# Design review: a minibinder against a Maritimibacter STAS domain-containing protein

The target is a STAS domain-containing protein from Maritimibacter.

Target sequence: MIDHTYLRDFGVHHLRVRDPFSLDEFRALLSGGAPFDDVDIPPLKTIIIDLRGVDLSGLTDAEMRRHAMFKSTVDKSITNVNCAYLVDSVEAQAKVRLALVYSALSDVTSEAKTLVSERPDEVESWVSGLMPETPPGLLDQLEALKDGSARKQV

Starting binder: QLEEELRDFREFLREAREEIRKAREEGNPRAERAEALVAFVADSVSSDSKSPAGPNRELAAMLRRIMRFAEDRLRRIIDRLRRRARR

Structure prediction before any mutation:
Amino acid sequence: MIDHTYLRDFGVHHLRVRDPFSLDEFRALLSGGAPFDDVDIPPLKTIIIDLRGVDLSGLTDAEMRRHAMFKSTVDKSITNVNCAYLVDSVEAQAKVRLALVYSALSDVTSEAKTLVSERPDEVESWVSGLMPETPPGLLDQLEALKDGSARKQV
Amino acid sequence: QLEEELRDFREFLREAREEIRKAREEGNPRAERAEALVAFVADSVSSDSKSPAGPNRELAAMLRRIMRFAEDRLRRIIDRLRRRARR
């Protein structure tokens, strides 16, 4: 399950992943292109993939390889985006980092920046480094979005 | 066993960095990207070995497969860098 929220004040897309985890949902997003094809989106597209509390047992070596091969066939205007992966355990961070090795070595021309972190404040700092005009408060949004949909009226 | 494989892989990465450094000194335009890839691979593999308990059995198996995959792909990249140098 993937819940998409565009955090307009910060210019970032937030993808909240909930169990059951499925790379098929990510591949469907990449194939559709819909949230990331808007011509009004800033040139420095930035996405936060929020995996806190998600069971990643389905992220096997075979799934990592399949996903990397799929991404290498997708138009770079869709896949060449800055991604922060927010996790809540050392084991989840390790799995995500290893999956990203497959992606990086399958598409050597990508210049997208990537962060994997257990710390929402590190994610906030990283986003601010990419977009210096970012207002304060992204950390508060990430805390609100962890377990709820507290920003329905934004 | 995994420690020996990691040591061998780190030695491979050191050798790869040296070949990339040579290509960079010769002005090869692909050397910068190759350097970034090697650094990213090294960091990702090292982050798993920093756990106090070490990686579990599943993660260790993933590390072995990824090291083989990365070695294969990086050798191809280095071979392309070398062919440009011999022009």

All structures and binding outcomes here are computed predictions, not measurements.

## S47I

Binder Ser47, on helix 2, only grazes target Arg97. The S47I mutant is predicted to gain affinity and becomes the running best.

Ile47 lies against target Val90, Gln93, Ala94 and Arg97, and the binder shifts, letting its Ser44 hydrogen-bond to Arg97. The branched hydrocarbon probably covers nonpolar surface that serine leaves open.

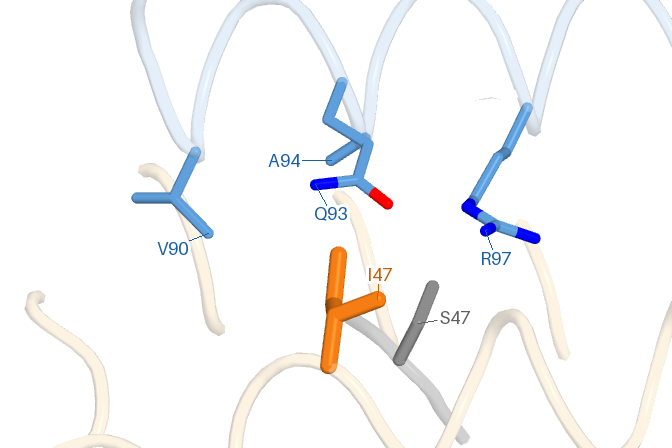
S47I, with the old side chain gray, the new one orange, and target Val90, Gln93, Ala94 and Arg97 blue. Only one of the repeated predictions is pictured each time, with dashes for its possible hydrogen bonds; only those that persist from model to model count as bonds in the text.

## F40V/F69M/R73K/R76E

On helix 2, binder Phe40 touches target Arg97, Leu100 and Val116. On helix 3, Phe69 meets target Leu98 and Tyr102, Arg73 meets target Leu105, and Arg76 has no lasting contact. The predicted effect on binding is negative.

Val40 contacts target Leu100, Val101 and Ala104, while Met69 contacts target Tyr102 and Leu105. Binder Ser44 loses its hydrogen bond. Removing both aromatic rings may thin the hydrophobic interface, though neither change is tested alone.

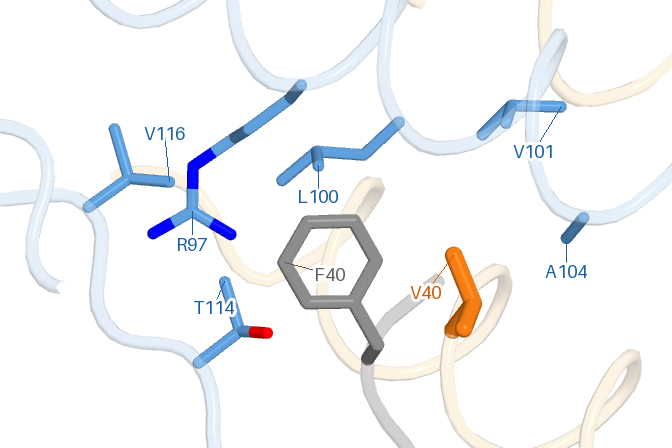
F40V beside target Arg97, Leu100, Val101, Ala104 and Val116.

## S44Q

Binder Ser44, on helix 2, rests against target Arg97 and hydrogen-bonds to it. Modelled against the target, S44Q shows a loss in affinity.

Gln44 reaches target Val101 and has a backbone hydrogen bond with Arg97, but the salt bridge from binder Asp43 to that arginine disappears. The longer side chain may disturb the polar arrangement around it.

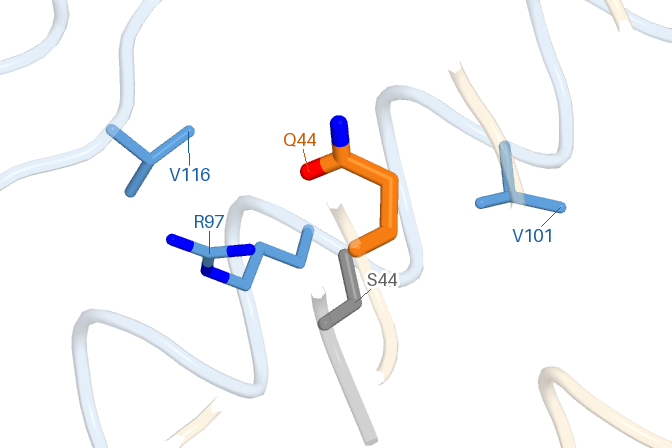
S44Q beside target Arg97, Val101 and Val116.

## R33K/F40Y/S44R/R76P

Binder Arg33, on helix 2, lies along the target's Val108–Ser110 loop and hydrogen-bonds to the Ser110 backbone. Binder Phe40 and Ser44 both touch target Arg97, while Arg76 has no steady partner. This mutant is predicted to be affinity-lowering.

The binder moves, and Tyr40 and Arg44 both hydrogen-bond to target Thr114. However, Lys33 lets go of the loop and binder Ile47 loses much of its packing. These losses may outweigh the new bonds, and proline could also strain helix 3.

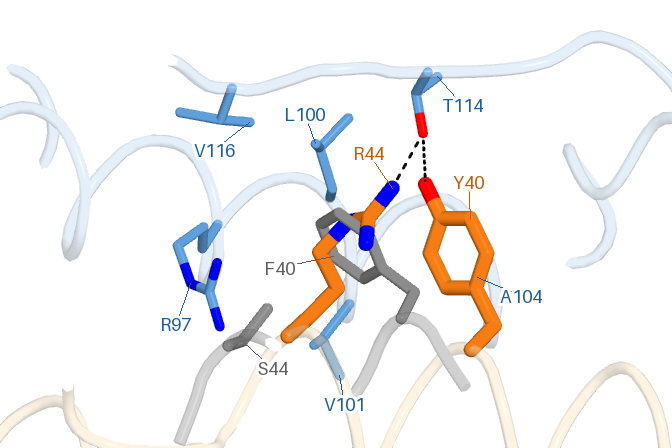
F40Y and S44R beside target Arg97, Leu100, Val101, Ala104 and Thr114.

## M62Q

Binder Met62, on helix 3, sits against target Ala94, Lys95 and Leu98. Judged against the running best, the computed effect of M62Q is a reduction in binding.

Gln62 hydrogen-bonds to the backbone of target Leu59, the pose changes, and binder Asp43 loses its salt bridge. With these neighbours, the new bond apparently does not repay the lost hydrophobic packing.

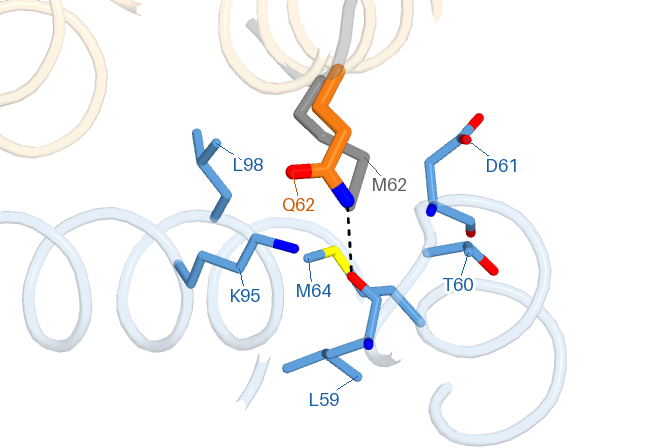
M62Q near target Leu59, Asp61, Lys95 and Leu98, with the old binder laid onto the new pose.

## F40N/M62Q/F69Y/R73K

Binder Phe40 covers target Leu100, binder Met62 and Phe69 share target Leu98, and binder Arg73 touches target Leu105. The mutant is predicted to lose a great deal of affinity.

In a shifted pose, Gln62 hydrogen-bonds to target Asp61, Lys95 and the Leu59 backbone, and Tyr69 meets target Arg65, Tyr102 and Leu105. Asn40 only brushes target Ala104. Making both 40 and 62 polar plausibly sacrifices too much buried nonpolar surface.

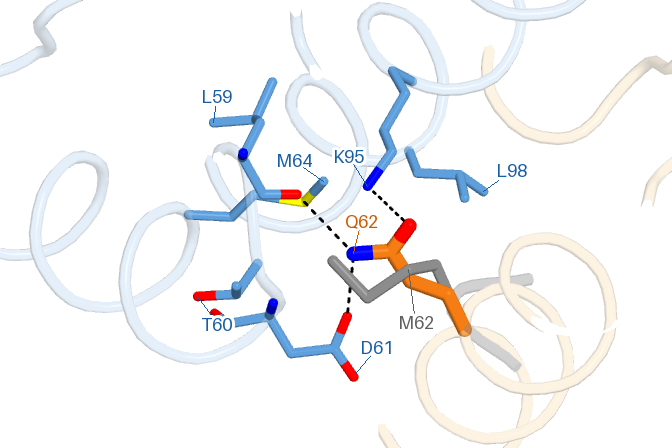
M62Q near target Leu59, Asp61, Lys95 and Leu98, with the old binder superposed on the new pose.

## V41Q/I47M/M62H/R73L

Binder Val41, on helix 2, has no stable contact. Binder Ile47 and Met62 both touch target Ala94, and Arg73 meets target Leu105. The predicted effect on binding is strongly negative.

No reliable bound arrangement emerges, so contacts cannot explain the result or single out a mutation.

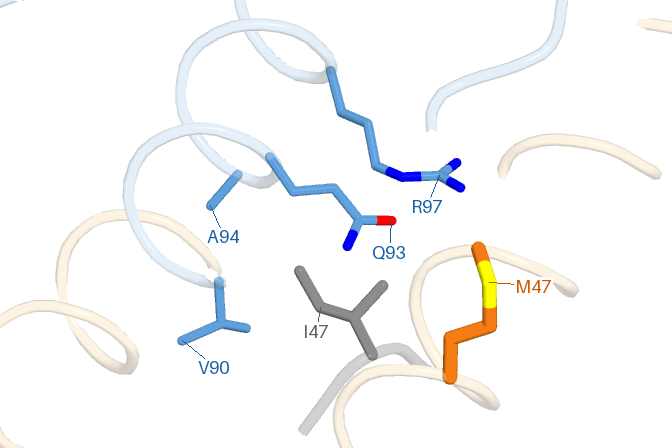
I47M near target Val90, Gln93, Ala94 and Arg97, with the mutant laid onto the earlier pose.

## R73K

Binder Arg73 leans on target Leu105 from helix 3. In the prediction, R73K shows essentially no change in affinity, and S47I remains the running best.

Lys73 keeps the same contact. A leucine offers no charge to pair with, so the hydrocarbon stem common to arginine and lysine probably does the work.

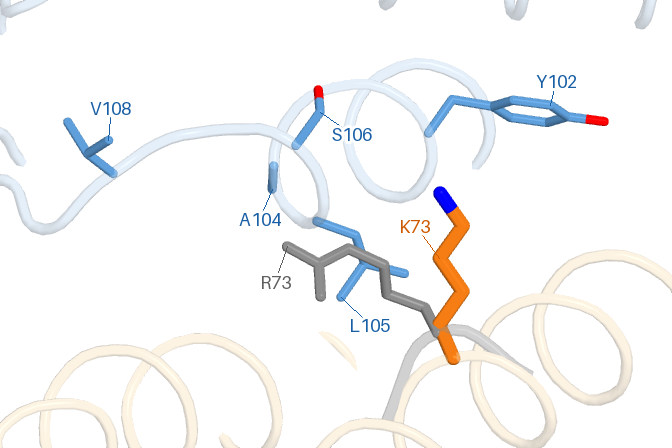
R73K near target Tyr102, Ala104, Leu105 and Val108.

## R33Y/V41I/D43Y/E58Y

On helix 2, binder Arg33 holds the target loop at Ser110, Val41 has no regular partner, and Asp43 pairs with target Arg97. Glu58, on helix 3, skims target Glu91. The mutant is predicted to be sharply affinity-lowering.

The binder cannot be placed with confidence. Losing the loop hydrogen bond and the salt bridge is a possible cause, but there are no dependable new contacts to check it against.

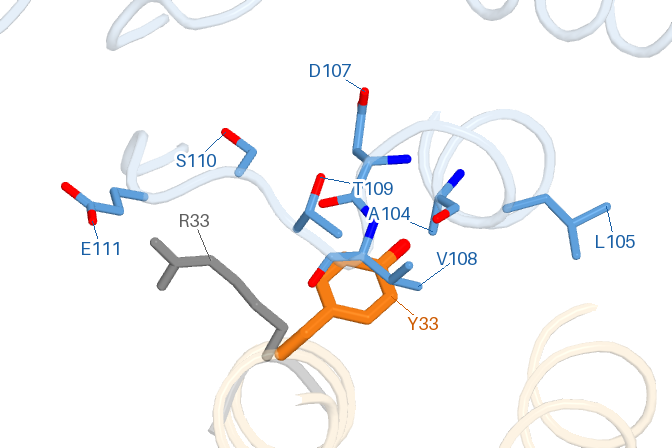
R33Y near target Val108, Thr109 and Ser110, with the mutant laid onto the earlier pose.

## I66M

Binder Ile66, on helix 3, contacts target Leu98. Against the running best, the modelled effect of I66M on binding is an improvement, and S47I/I66M is carried forward.

Met66 keeps that contact and extends to target Ala94 and Arg97. Binder Phe40 and Phe69 both pick up target Val101. The longer, unbranched side chain likely adapts better to this face of the target helix.

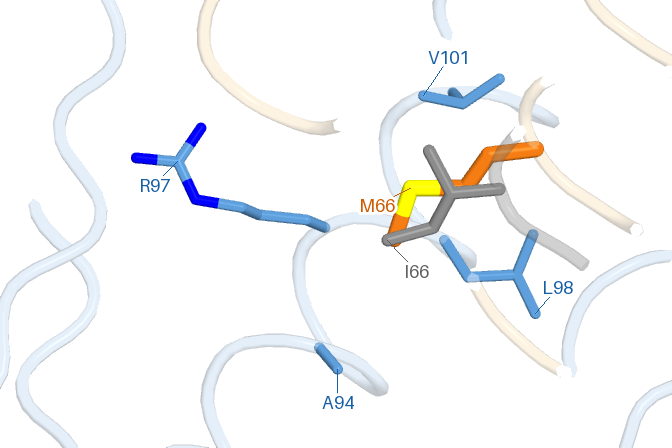
I66M beside target Ala94, Arg97, Leu98 and Val101.

## R73K on S47I/I66M

With Met66 in place, binder Arg73 still touches target Leu105. The R73K mutant is expected to keep roughly the affinity of the running best, and is not adopted.

Lys73 preserves the contact, again suggesting that either long stem serves.

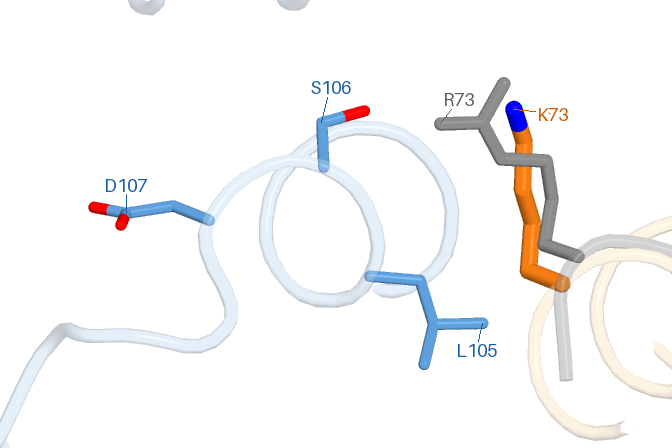
R73K near target Leu105, Ser106 and Asp107.

## F40W

Binder Phe40 now lies on target Leu100 and Val101. The computed effect of F40W on binding is strongly negative.

Trp40 keeps target Leu100 but exchanges Val101 for Thr114. The larger ring may fit this patch poorly, although so modest a change in contacts does not fully explain so large a loss.

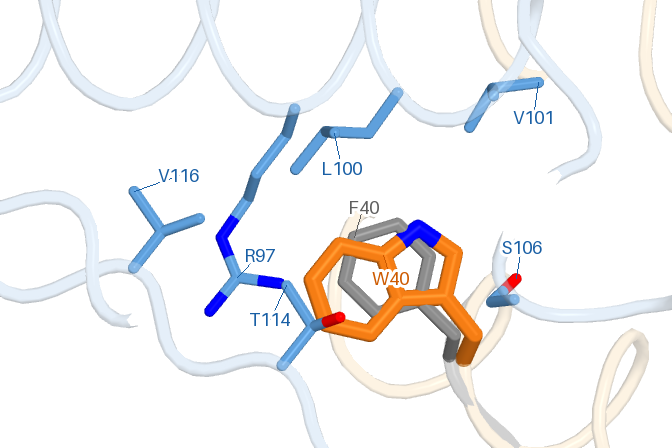
F40W beside target Leu100, Val101, Thr114 and Val116.

## R33Q/V41W/I47V/R80Y

Binder Arg33 hydrogen-bonds to the backbone of target Ser110, and Ile47 rests on target Ala94 and Arg97. Binder Val41 grazes target Leu105, while Arg80, on helix 3, grazes target Asp107. Modelled against the target, the mutant shows a large loss in affinity.

Gln33 stays by the loop without the hydrogen bond, Val47 reaches only target Gln93, and the new aromatics find little or nothing to touch. Binder Leu37 and Phe40 also lose contacts, suggesting that helix 2 sits less snugly overall.

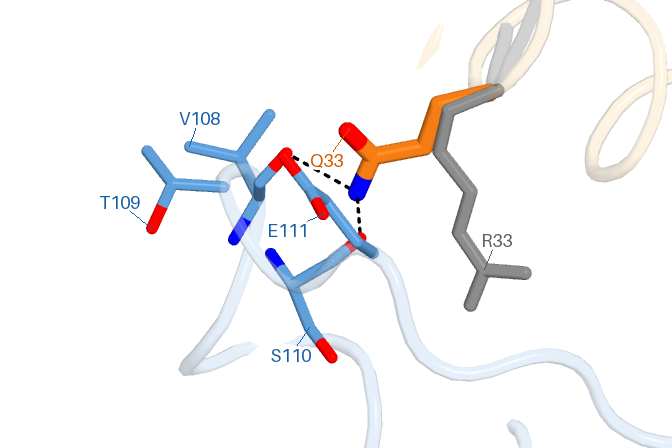
R33Q near target Val108, Thr109, Ser110 and Glu111, with the old binder laid onto the new pose.

## S44N/E58Q/M62Q/R65N

Binder Ser44 hydrogen-bonds to target Arg97. Along helix 3, Glu58 brushes target Lys95, Met62 covers target Ala94, Lys95 and Leu98, and binder Arg65 touches target Leu98 and forms a salt bridge with target Asp61. The mutant is predicted to be affinity-enhancing, and all four mutations join the running best.

The binder resettles, with Asn44 still bonded to Arg97. Gln58 hydrogen-bonds to target Lys95 and the Ser57 backbone, Gln62 to the backbone of target Leu59, and Asn65 to target Asp61.

M62Q alone is unfavourable in the earlier background despite making the same backbone bond. Here, neighbouring amides may complete a polar network that compensates for the missing methionine, but no single mutation can take the credit.

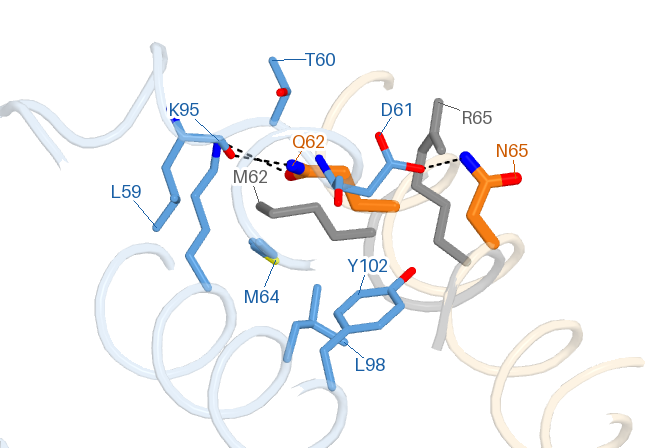
M62Q and R65N near target Leu59, Asp61, Lys95 and Leu98, with the old binder laid onto the new pose.

## R73K on S44N/S47I/E58Q/M62Q/R65N/I66M

In the new pose, binder Arg73 remains against target Leu105. Judged against the running best, the predicted effect of R73K on binding is about neutral, so arginine stays.

Lys73 makes only glancing contact with Leu105, and binder Asn56 loses its hydrogen bond to target Glu91. Neither interaction appears decisive.

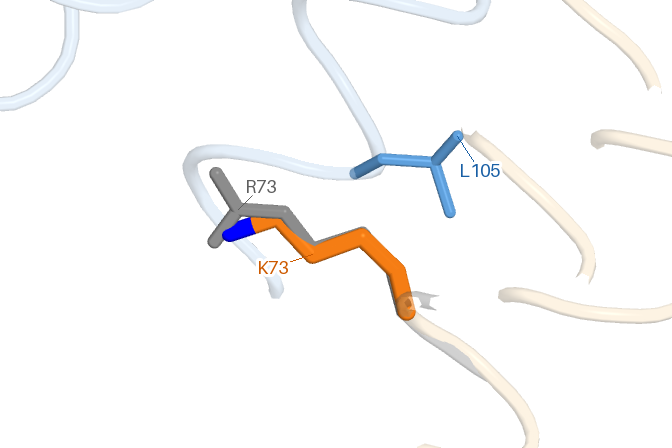
R73K beside target Leu105.

## R33N/M66I/F69M/A70F

Binder Arg33 touches target Thr109. On helix 3, Met66 covers target Leu98, Val101 and Tyr102, Phe69 meets target Arg65, Tyr102 and Leu105, and Ala70 just reaches target Leu105. The mutant is predicted to lose affinity and is not kept.

Phe70 settles on Leu105, but binder Leu74 loses contact with it. Asn33 leaves the loop, Met69 retains only Tyr102, and Ile66 keeps methionine's packing partners without its backbone hydrogen bond to Tyr102. The ring added at 70 seemingly cannot offset these combined losses.

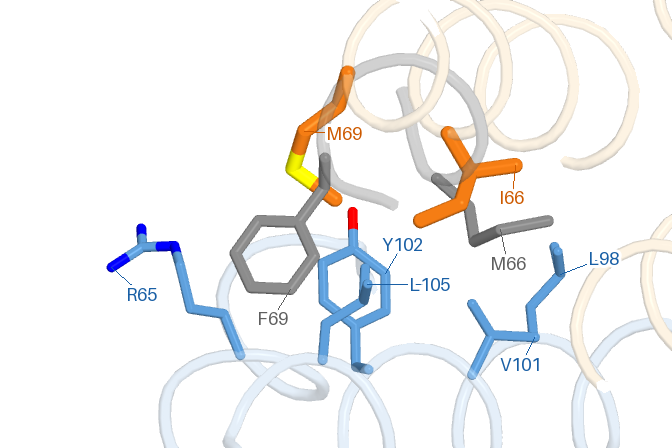
M66I and F69M beside target Arg65, Leu98, Val101, Tyr102 and Leu105.

## The overall best: S44N/S47I/E58Q/M62Q/R65N/I66M

This design is predicted to bind far better than the starting binder, and its interface is modelled with confidence.

Its sequence: QLEEELRDFREFLREAREEIRKAREEGNPRAERAEALVAFVADNVSIDSKSPAGPNRQLAAQLRNMMRFAEDRLRRIIDRLRRRARR

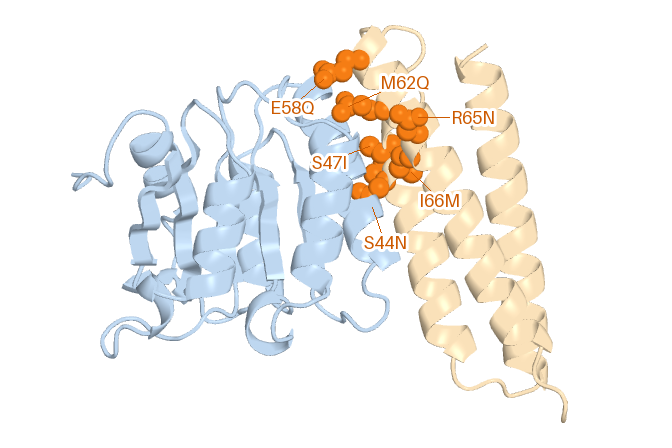
The whole complex, with the target pale blue, the binder pale orange, and side chains that differ from the start as orange spheres.

## What this target wants from a binder

The predictions favor a hydrophobic face, formed by binder helices 2 and 3, laid over the target helix from Ala94 to Leu105. Binder Leu37, Phe40, Val41, Leu59, Met66, Phe69 and Leu74 supply it. Phenylalanine is preferred at 40: tryptophan alone is much worse, and valine, asparagine and tyrosine appear only in losing combinations. Flexible methionine is favored over isoleucine at 66. The case for phenylalanine at 69 rests only on combined mutations. Isoleucine improves on serine at 47, although it is not among the steady contacts of the final pose.

Around this face, the predictions favor amides introduced as a group: binder Asn44 at target Arg97, and binder Gln58, Gln62 and Asn65 facing target Ser57, Leu59, Asp61 and Lys95. Binder position 73 accepts arginine or lysine. Arginine is the safer choice at 33, beside the target's Thr109 loop, though its replacements are never tested alone.

The predictions disfavor glutamine at 44, glutamine at 62 without its accompanying changes, and combinations that gain a hydrogen bond or a bulky ring while stripping packing from the hydrophobic face.